Designing an antibody Fv against Alicyclobacillus YlbF

The target is the cell fate regulator YlbF (YheA/YmcA/DUF963 family) from Alicyclobacillus.

Target sequence: MNPYDHAHALARAMQAWEPYQRAKRAKEAIERDEPTKQMVLDFYRRQYQLEAKRLRGEEPTQEELETLRRLSEIVQLHQDARAYLEADLELQRLWMDIQRIVAEPLEDVRLWSLDDIMREMGRES

Starting Fv, numbered sequentially along each chain: VH: EVQLQQSGAELVKPGASVKLSCTASGFTFTDYIMHWVKQRPEQGLEWIGRIFLSDGDTKYDPKFQGKATITADTSSNAAYLQLSSLTSEDTAVYFCARFNSDDDYWGQGTLVTVSS VL: DIVLTQSPASLAVSLGQRATISCRASESYYRIYELSMHWYQQKPGQPPKLLIYRASKRASGIPTRFSGSGSRTDFTLTINPVEADDVATYYCQQTYLFTVAFGGGTKLEIK

Here is the predicted structure of the unmutated complex.
């Protein structure tokens, strides 16, 4: 069986798995209540905005961190919002684990590893 | 004044069950989340789980799934920790705690001793 | 889930010197870890006591010789100067979605 057949089988297995079904139910629950949905979206948006700042080499200010903290606390106290955040986190972990498993065999065929490239690019100066 | 008063020490046999209580005063009980924490003699702190006192929603550390059951009774302002199928590994001090924002409040702890 | 690795496991410091305790989170999925990292002090026979919340803020009544710092996955508790009353075990704690993890603890002693 070729890798594409196995990938489709993996996708079906993921859809049948309890973490996926929990995420699906949680998404449906917050979609029924527009204020809750917008609250969750605002939380993710602000989080990614601060992550983007850090990727540019900037640190969030203490005020930005406090604002995100207060929003996070409010969001997590809502039962449906909390359930979605929990389910989403579990799916992120699942996906990262699967990506690691799939990517590991490819190291044997790469001409360079990231470590090799980083060493060559500037570590010898 | 916030207070968490825990039930007294327990001496129990292996294989039995025990139910510990934590009675709250000084705050609106249903506005908060109660946590339970285990500490074996001369060991570190282990989070067991928590309950939303408003609706009874629980979550447990995987190590305590099937071992611990957390409940609450809003009429008596009390939270409970039930431990089942006791073994010597369950000998510990058990704390209830309210972790919230910039404050914490802990009960005094309840010693459970599982004698063999 | 999240594993918190504290170092050192024990630390002996002379009175008046600086003590530094490290805590590292194993997961990078939570990008704003400062919001959820806290430090506790525990003396024998007592429940833990909150020292530092949200990485760097001192709890009510905590002396200024206790400070916290760090970001992302690496956090530090500093006690400077160390006093005799500081003999205790120190724990880091991380909370998210109202779940909790504790570090393994660091025993501080006076030499």
């Amino acid at each position: 069986m070729n890798p594409y057949d196995h990938a489709h089988a993996l996708a079906r297995a993921m859809q049948a798995w309890e973490p996926y079904q929990r995420a699906k139910r949680a998404k449906e629950a917050i979609e029924r209540d527009e204020p809750t949905k917008q609250m969750v979206l605002d939380f993710y948006r602000r989080q990614y905005q601060l992550e983007a700042k850090r990727l540019r080499g900037e640190e969030p200010t203490q005020e930005e961190l406090e604002t995100l903290r207060r929003l996070s606390e409010i969001v997590q106290l809502h039962q449906d919002a909390r359930a979605y955040l929990e389910a989403d986190l579990e799916l992120q972990r699942l996906w990262m684990d699967i990506q690691r498993i799939v990517a590991e065999p490819l190291e044997d065929v790469r001409l360079w590893s990231l470590d090799d490239i980083m060493r060559e690019m500037g570590r010898e100066s | 004044e916030v207070q968490l008063q825990q039930s007294g020490a327990e001496l129990v046999k292996p294989g039995a069950s025990v139910k510990l209580s934590c009675t709250a005063s000084g705050f609106t009980f249903t506005d908060y989340i109660m946590h339970w924490v285990k500490q074996r003699p001369e060991q570190g702190l282990e989070w067991i789980g928590r309950i939303f006192l408003s609706d009874g929603d629980t979550k447990y550390d995987p190590k305590f799934q099937g071992k611990a059951t957390i409940t609450a009774d809003t009429s008596s302002n009390a939270a409970y920790l039930q431990l089942s199928s006791l073994t010597s590994e369950d000998t510990a001090v058990y704390f209830c705690a309210r972790f919230n924002s910039d404050d914490d409040y802990w009960g005094q702890g309840t010693l459970v001793t599982v004698s063999s | 889930d999240i594993v918190l690795t504290q170092s050192p496991a024990s630390l002996a410091v002379s009175l008046g010197q600086r003590a530094t305790i490290s805590c590292r989170a194993s997961e990078s999925y939570y990008r704003i870890y400062e919001l959820s990292m806290h430090w506790y002090q525990q003396k024998p026979g007592q429940p833990p006591k909150l020292l530092i919340y949200r990485a760097s803020k001192r709890a009510s009544g905590i002396p200024t010789r206790f400070s916290g710092s760090g970001s992302r996955t690496d956090f530090t508790l500093t006690i400077n100067p160390v006093e005799a009353d500081d003999v205790a075990t120190y724990y880091c704690q991380q909370t998210y979605l109202f779940t909790v993890a504790f570090g393994g603890g660091t025993k501080l002693e006076i030499k």

Every structure here, and every gain, loss or lack of effect, is computed rather than measured.

1. The first variant combines heavy-chain Asp57Tyr and light-chain Ile32Thr. The aspartate forms a salt bridge with target Arg82, and the isoleucine rests against target Leu50, Leu65 and Leu68. The variant ranks lower than the starting design and has no reliably modelled pose. Losing either the charge pair or the hydrophobic cover could be responsible.

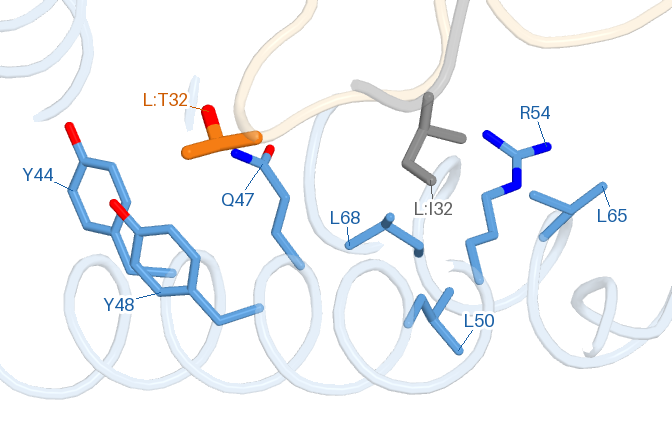
Light-chain Ile32Thr laid onto the starting pose near target Leu50, Leu65 and Leu68, with the old side chain gray, the new one orange and target residues blue. Dashes in these pictures mark polar contacts in a single prediction; some don't hold up in repeat predictions, and the text doesn't count them.

2. Light-chain Leu35Ser and Tyr96Asp replace a leucine lying against target Leu68 and Arg69 and a tyrosine against target Leu89. Predicted binding is essentially unchanged, so the starting design stays. The serine only grazes target Arg69, the aspartate pairs with target Arg93, and the pose shifts. New charge pairing may offset the lost packing.

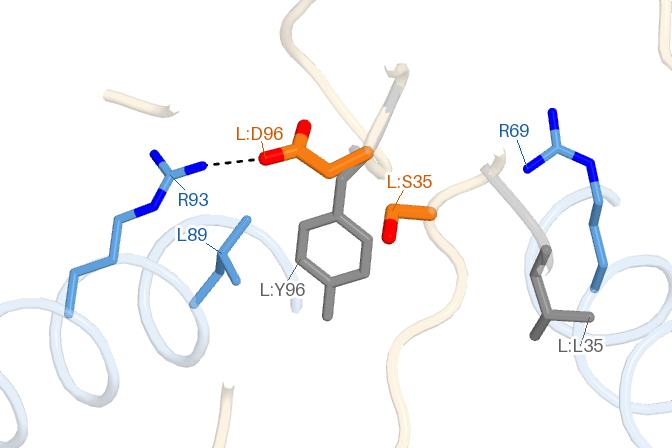
Light-chain Leu35Ser and Tyr96Asp in the new pose, with target Arg69, Leu89 and Arg93.

3. Next come light-chain Tyr33Leu in CDR-L1 and Phe98Ser in CDR-L3. The tyrosine has no consistent target contact, while the phenylalanine leans on target Gln76. The pair is predicted to improve binding and becomes the best design so far. The leucine settles against target Phe43 and Leu68, and the serine makes a backbone hydrogen bond to target Gln76. A compact aliphatic group plausibly suits that hydrophobic patch, and a small residue may let the backbone approach the glutamine, but neither change is tested alone.

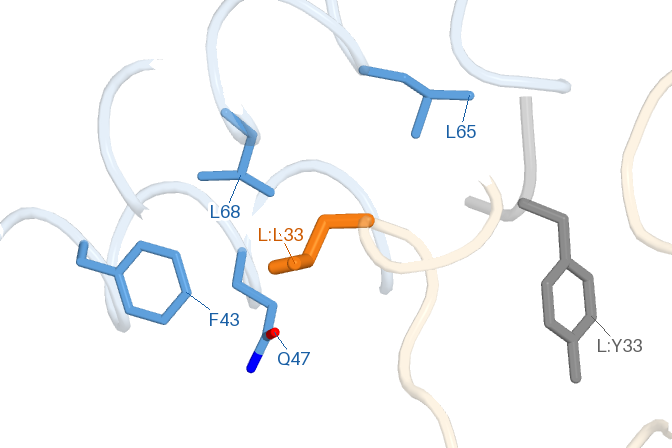
Light-chain Tyr33Leu in the new pose, with target Phe43, Gln47, Leu65 and Leu68.

4. Light-chain Tyr30Trp and Arg31His alter neighbors in CDR-L1. The tyrosine touches target Leu89 and hydrogen-bonds to target Arg93; the arginine contacts target Gln47, pairs with target Glu51 and hydrogen-bonds to target Gln92. The variant ranks about level and is not kept. Both new rings merely brush the target around Glu51, and the contacts do not explain why the losses cost so little.

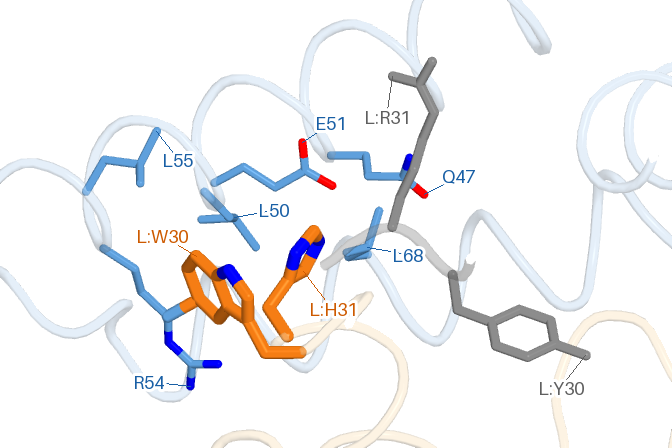
Light-chain Tyr30Trp and Arg31His in the new pose, with target Gln47, Glu51 and Arg54.

5. Heavy-chain Asp55Ser replaces a CDR-H2 carboxylate that pairs with target Arg82. Predicted affinity is lower. The serine finds no lasting partner, and light-chain Leu33 loses its hold on target Phe43 and Leu68. A short, neutral hydroxyl probably cannot stand in for a negative charge beside the arginine.

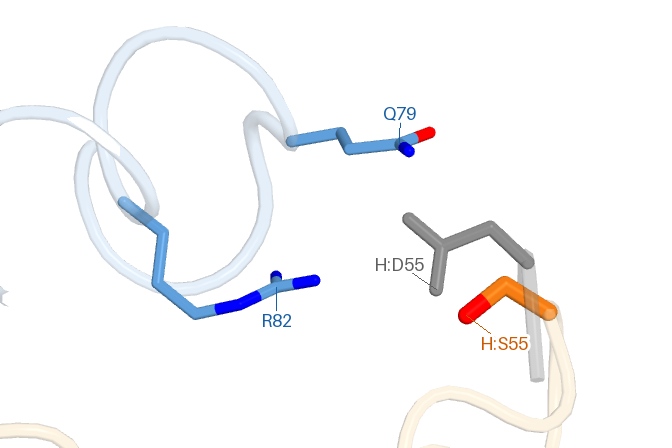
Heavy-chain Asp55Ser beside target Gln79 and Arg82.

6. Light-chain Tyr96Ile swaps the ring lying on target Leu89 for a branched aliphatic group. Predicted binding is improved, and the change is carried forward. The isoleucine hardly reaches target Leu89, but heavy-chain Lys59 now pairs with target Glu86 and heavy-chain Ser101 meets target Arg69. The benefit may be indirect, through the way the heavy chain seats.

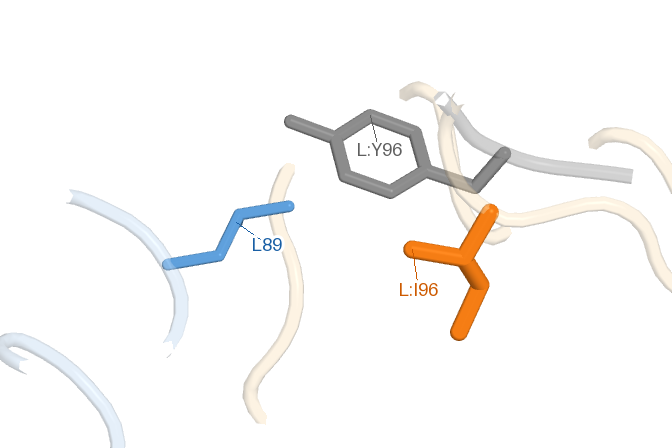
Light-chain Tyr96Ile next to target Leu89.

7. Light-chain Tyr30Asp comes with light-chain Ser56Arg. In the best design so far, the tyrosine has no stable partner and the serine hydrogen-bonds to target Gln62. This variant ranks lower. The aspartate skims target Arg54 and Gln92, the arginine only skims target Gln62, and heavy-chain Lys59 loses its salt bridge. The lost polar interactions may account for the drop.

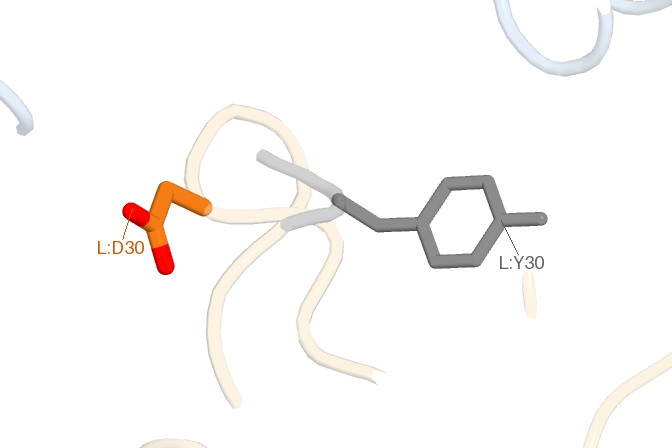
Light-chain Tyr30Asp in the new pose, with no target residue close enough to draw.

8. Heavy-chain Phe29Ile changes a CDR-H1 residue with no regular target contact. Predicted affinity stays about the same, and phenylalanine is retained. The isoleucine does not engage the target either. Elsewhere, light-chain Arg31 gains a salt bridge to target Glu51 while heavy-chain Lys59 loses its own, shifts that may cancel.

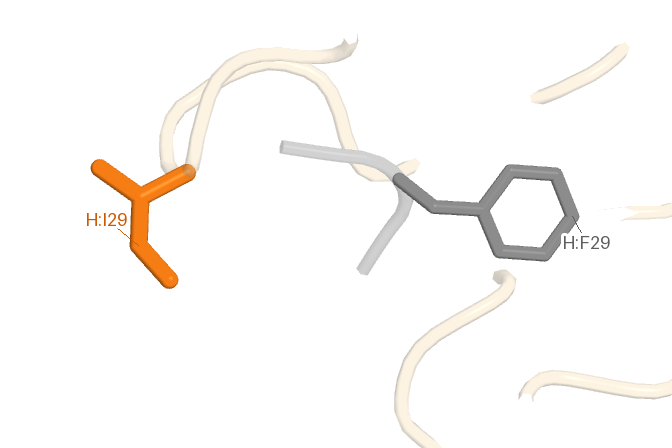
Heavy-chain Phe29Ile in the new pose, with no target residue in drawing range.

9. Light-chain Leu35Asp puts a charge where the leucine now just grazes target Arg54. With predicted binding unchanged, the variant is set aside. The aspartate lightly touches target Leu65 and Arg69, which suggests a peripheral position where side-chain chemistry matters little.

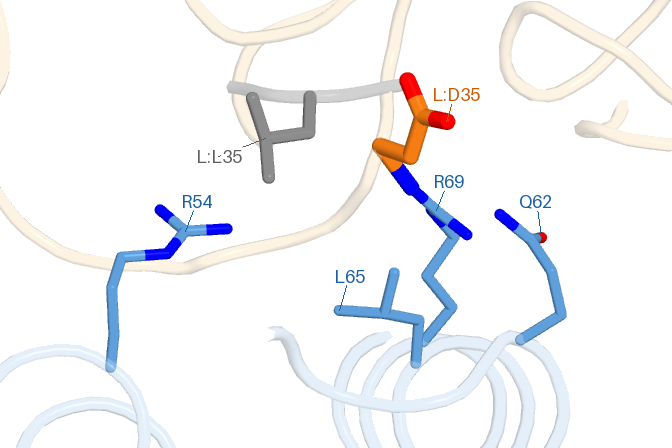
Light-chain Leu35Asp with target Arg54, Gln62, Leu65 and Arg69.

10. Heavy-chain Arg50Ser replaces the CDR-H2 arginine that pairs with target Glu86. The change is predicted to impair binding. The serine makes no sustained contact, and heavy-chain Phe52 comes away from target Leu77. The long, positive side chain likely both supplies the salt bridge and helps position the loop.

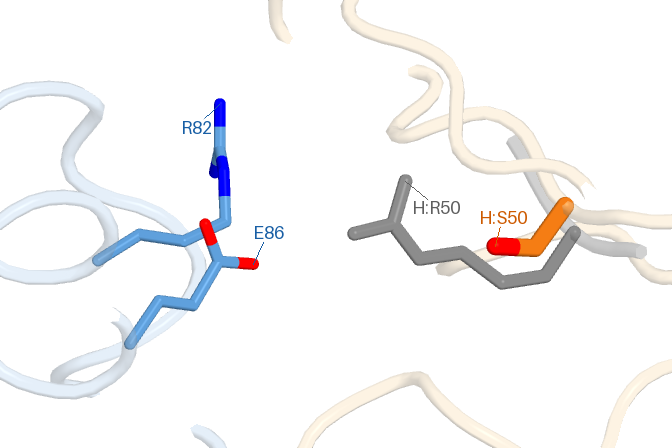
Heavy-chain Arg50Ser with target Arg82 and Glu86.

11. Heavy-chain Arg50Leu and light-chain Ser98Arg alter that same partner of target Glu86 and the serine whose backbone bonds to target Gln76. Predicted affinity is far lower, and the Fv cannot be placed with confidence. Leucine cannot form the salt bridge, and arginine may crowd CDR-L3, though their separate effects are unknown.

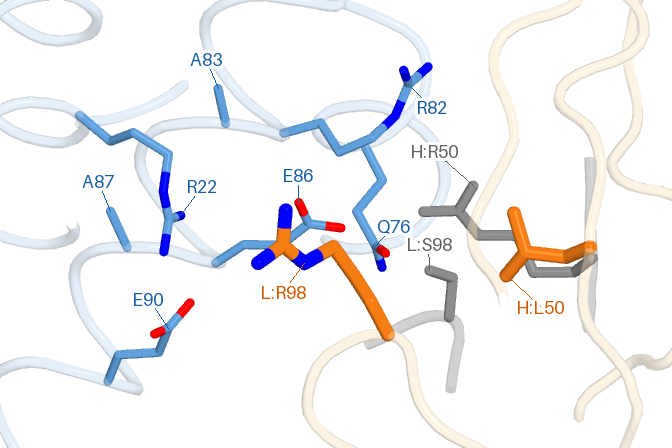
Heavy-chain Arg50Leu and light-chain Ser98Arg laid onto the earlier pose, near target Gln76, Arg82 and Glu86.

12. Light-chain Ile32Tyr enlarges a residue sitting against target Leu50, Arg54 and Leu65. The ranking hardly moves, so isoleucine stays. The tyrosine lies against target Gln47, Leu50, Arg54 and Leu68 and hydrogen-bonds to the backbone of target Gln47 and Glu51. The patch seems to accept a ring, but losses elsewhere, including the bonds from light-chain Arg31 to target Asp88 and Gln92, may balance the gains.

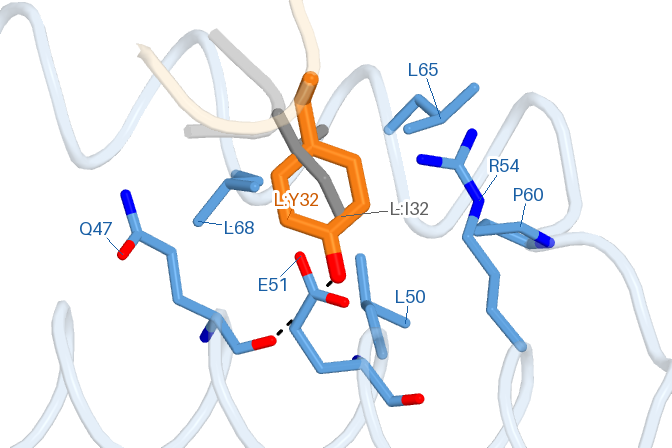
Light-chain Ile32Tyr among target Gln47, Leu50, Glu51, Arg54, Leu65 and Leu68.

13. Heavy-chain Leu53Pro changes a CDR-H2 residue that has no persistent target contact. The variant ranks higher and becomes the best design so far. Proline has no such contact either, and salt bridges are both gained and lost elsewhere, so the contacts offer no clear explanation. It may stiffen the loop facing target Arg82 and Glu86.

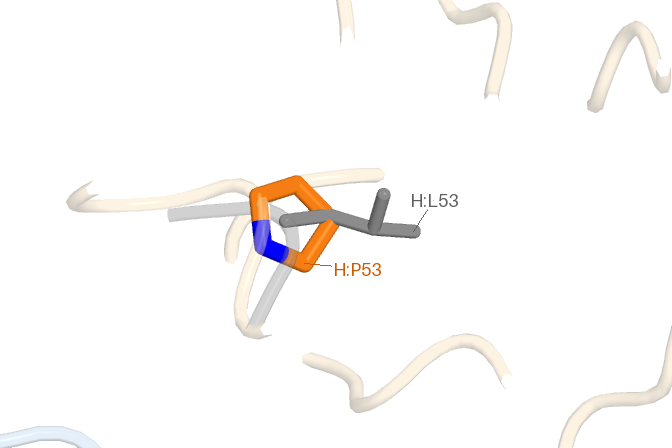
Heavy-chain Leu53Pro, with no target residue near enough to show.

14. Light-chain Leu33Arg and Leu97Phe replace one leucine on target Leu68 and another nestled among target Gln76, Leu85, Glu86 and Leu89. Predicted binding is sharply reduced, and no dependable pose emerges. A charge on a hydrophobic patch, an oversized ring in a snug site, or both could be the cause.

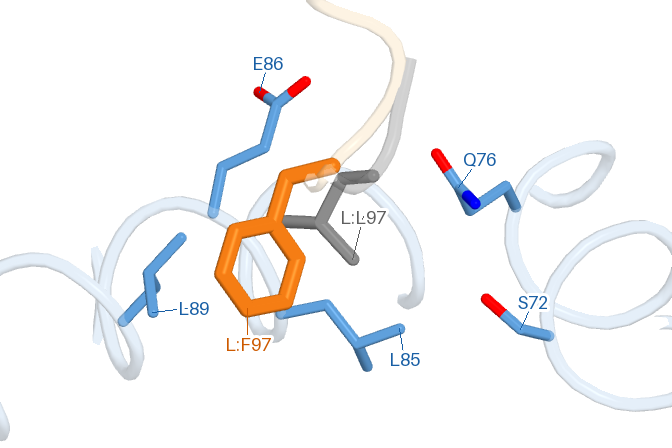
Light-chain Leu97Phe laid onto the earlier pose, with target Gln76, Leu85, Glu86 and Leu89.

15. Light-chain Ile32Pro and Leu33Tyr change residues that now touch target Arg54 and Leu68, respectively. The pair ranks far lower, with the binding pose left uncertain. Restoring tyrosine may give up the packing seen in variant 3, and proline may distort the CDR-L1 backbone; the two effects are not separated.

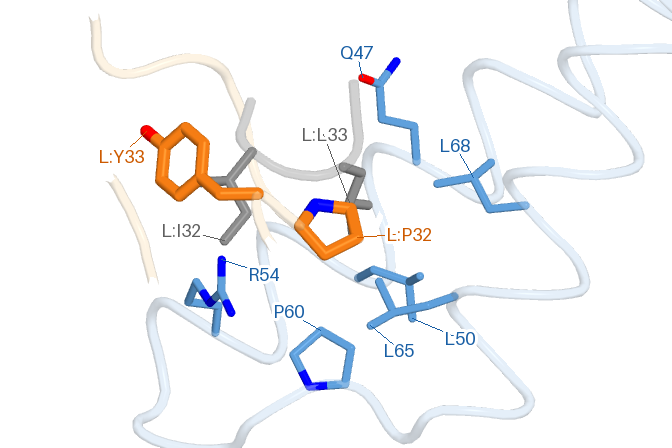
Light-chain Ile32Pro and Leu33Tyr laid onto the earlier pose, with target Leu50, Arg54, Leu65 and Leu68.

16. Light-chain Leu35Asp returns alongside light-chain Thr95Leu. The old leucine now lacks a consistent contact, and the threonine rests on target Arg69. Predicted affinity is higher, and both changes are kept. The aspartate has no regular partner and the new leucine only brushes target Arg69, but light-chain Glu27 pairs with target Arg93 and light-chain Tyr30 makes a backbone hydrogen bond to target Gln92. Since Leu35Asp alone is neutral on an earlier background, Thr95Leu or the combination may act by repositioning the light-chain loops.

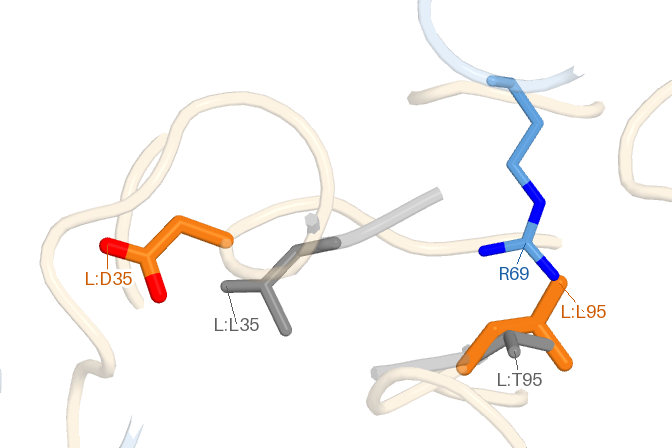
Light-chain Leu35Asp and Thr95Leu with target Arg69.

Variant 16 is the best overall, ranking far higher than the start with a confidently predicted interface. It carries heavy-chain Leu53Pro and light-chain Tyr33Leu, Leu35Asp, Thr95Leu, Tyr96Ile and Phe98Ser.

Final sequence: VH: EVQLQQSGAELVKPGASVKLSCTASGFTFTDYIMHWVKQRPEQGLEWIGRIFPSDGDTKYDPKFQGKATITADTSSNAAYLQLSSLTSEDTAVYFCARFNSDDDYWGQGTLVTVSS VL: DIVLTQSPASLAVSLGQRATISCRASESYYRILEDSMHWYQQKPGQPPKLLIYRASKRASGIPTRFSGSGSRTDFTLTINPVEADDVATYYCQQLILSTVAFGGGTKLEIK

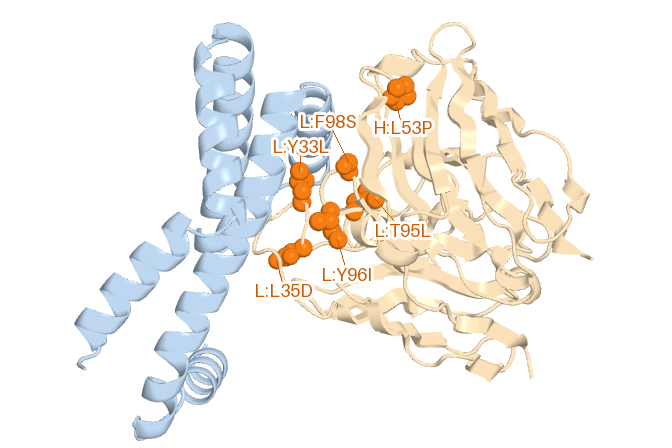
The final complex, with the target pale blue, the binder pale orange and side chains that differ from the start as orange spheres.

The predictions favor complementary charges in CDR-H2: heavy-chain Asp55 and Asp57 facing target Arg82, and heavy-chain Arg50 and Lys59 facing target Glu86, with the ring of heavy-chain Phe52 on target Leu77. They also favor uncharged, largely hydrophobic cover from the light chain: isoleucine or tyrosine at position 32 for the patch around target Leu50, leucine at 33 for target Phe43 and Leu68, and leucine at 97 for target Leu85 and Leu89. A small light-chain Ser98 suits the backbone bond to target Gln76. Heavy-chain Pro53, light-chain Ile96 and possibly light-chain Leu95 appear to help indirectly, while light-chain position 35 is tolerant.

The clearest thing to avoid, by these predictions, is removing the charge at heavy-chain position 50 or 55. Paired changes also argue, less conclusively, against heavy-chain Tyr57 and against light-chain Asp30, Thr32, Pro32, Arg33, Tyr33, Arg56, Phe97 and Arg98.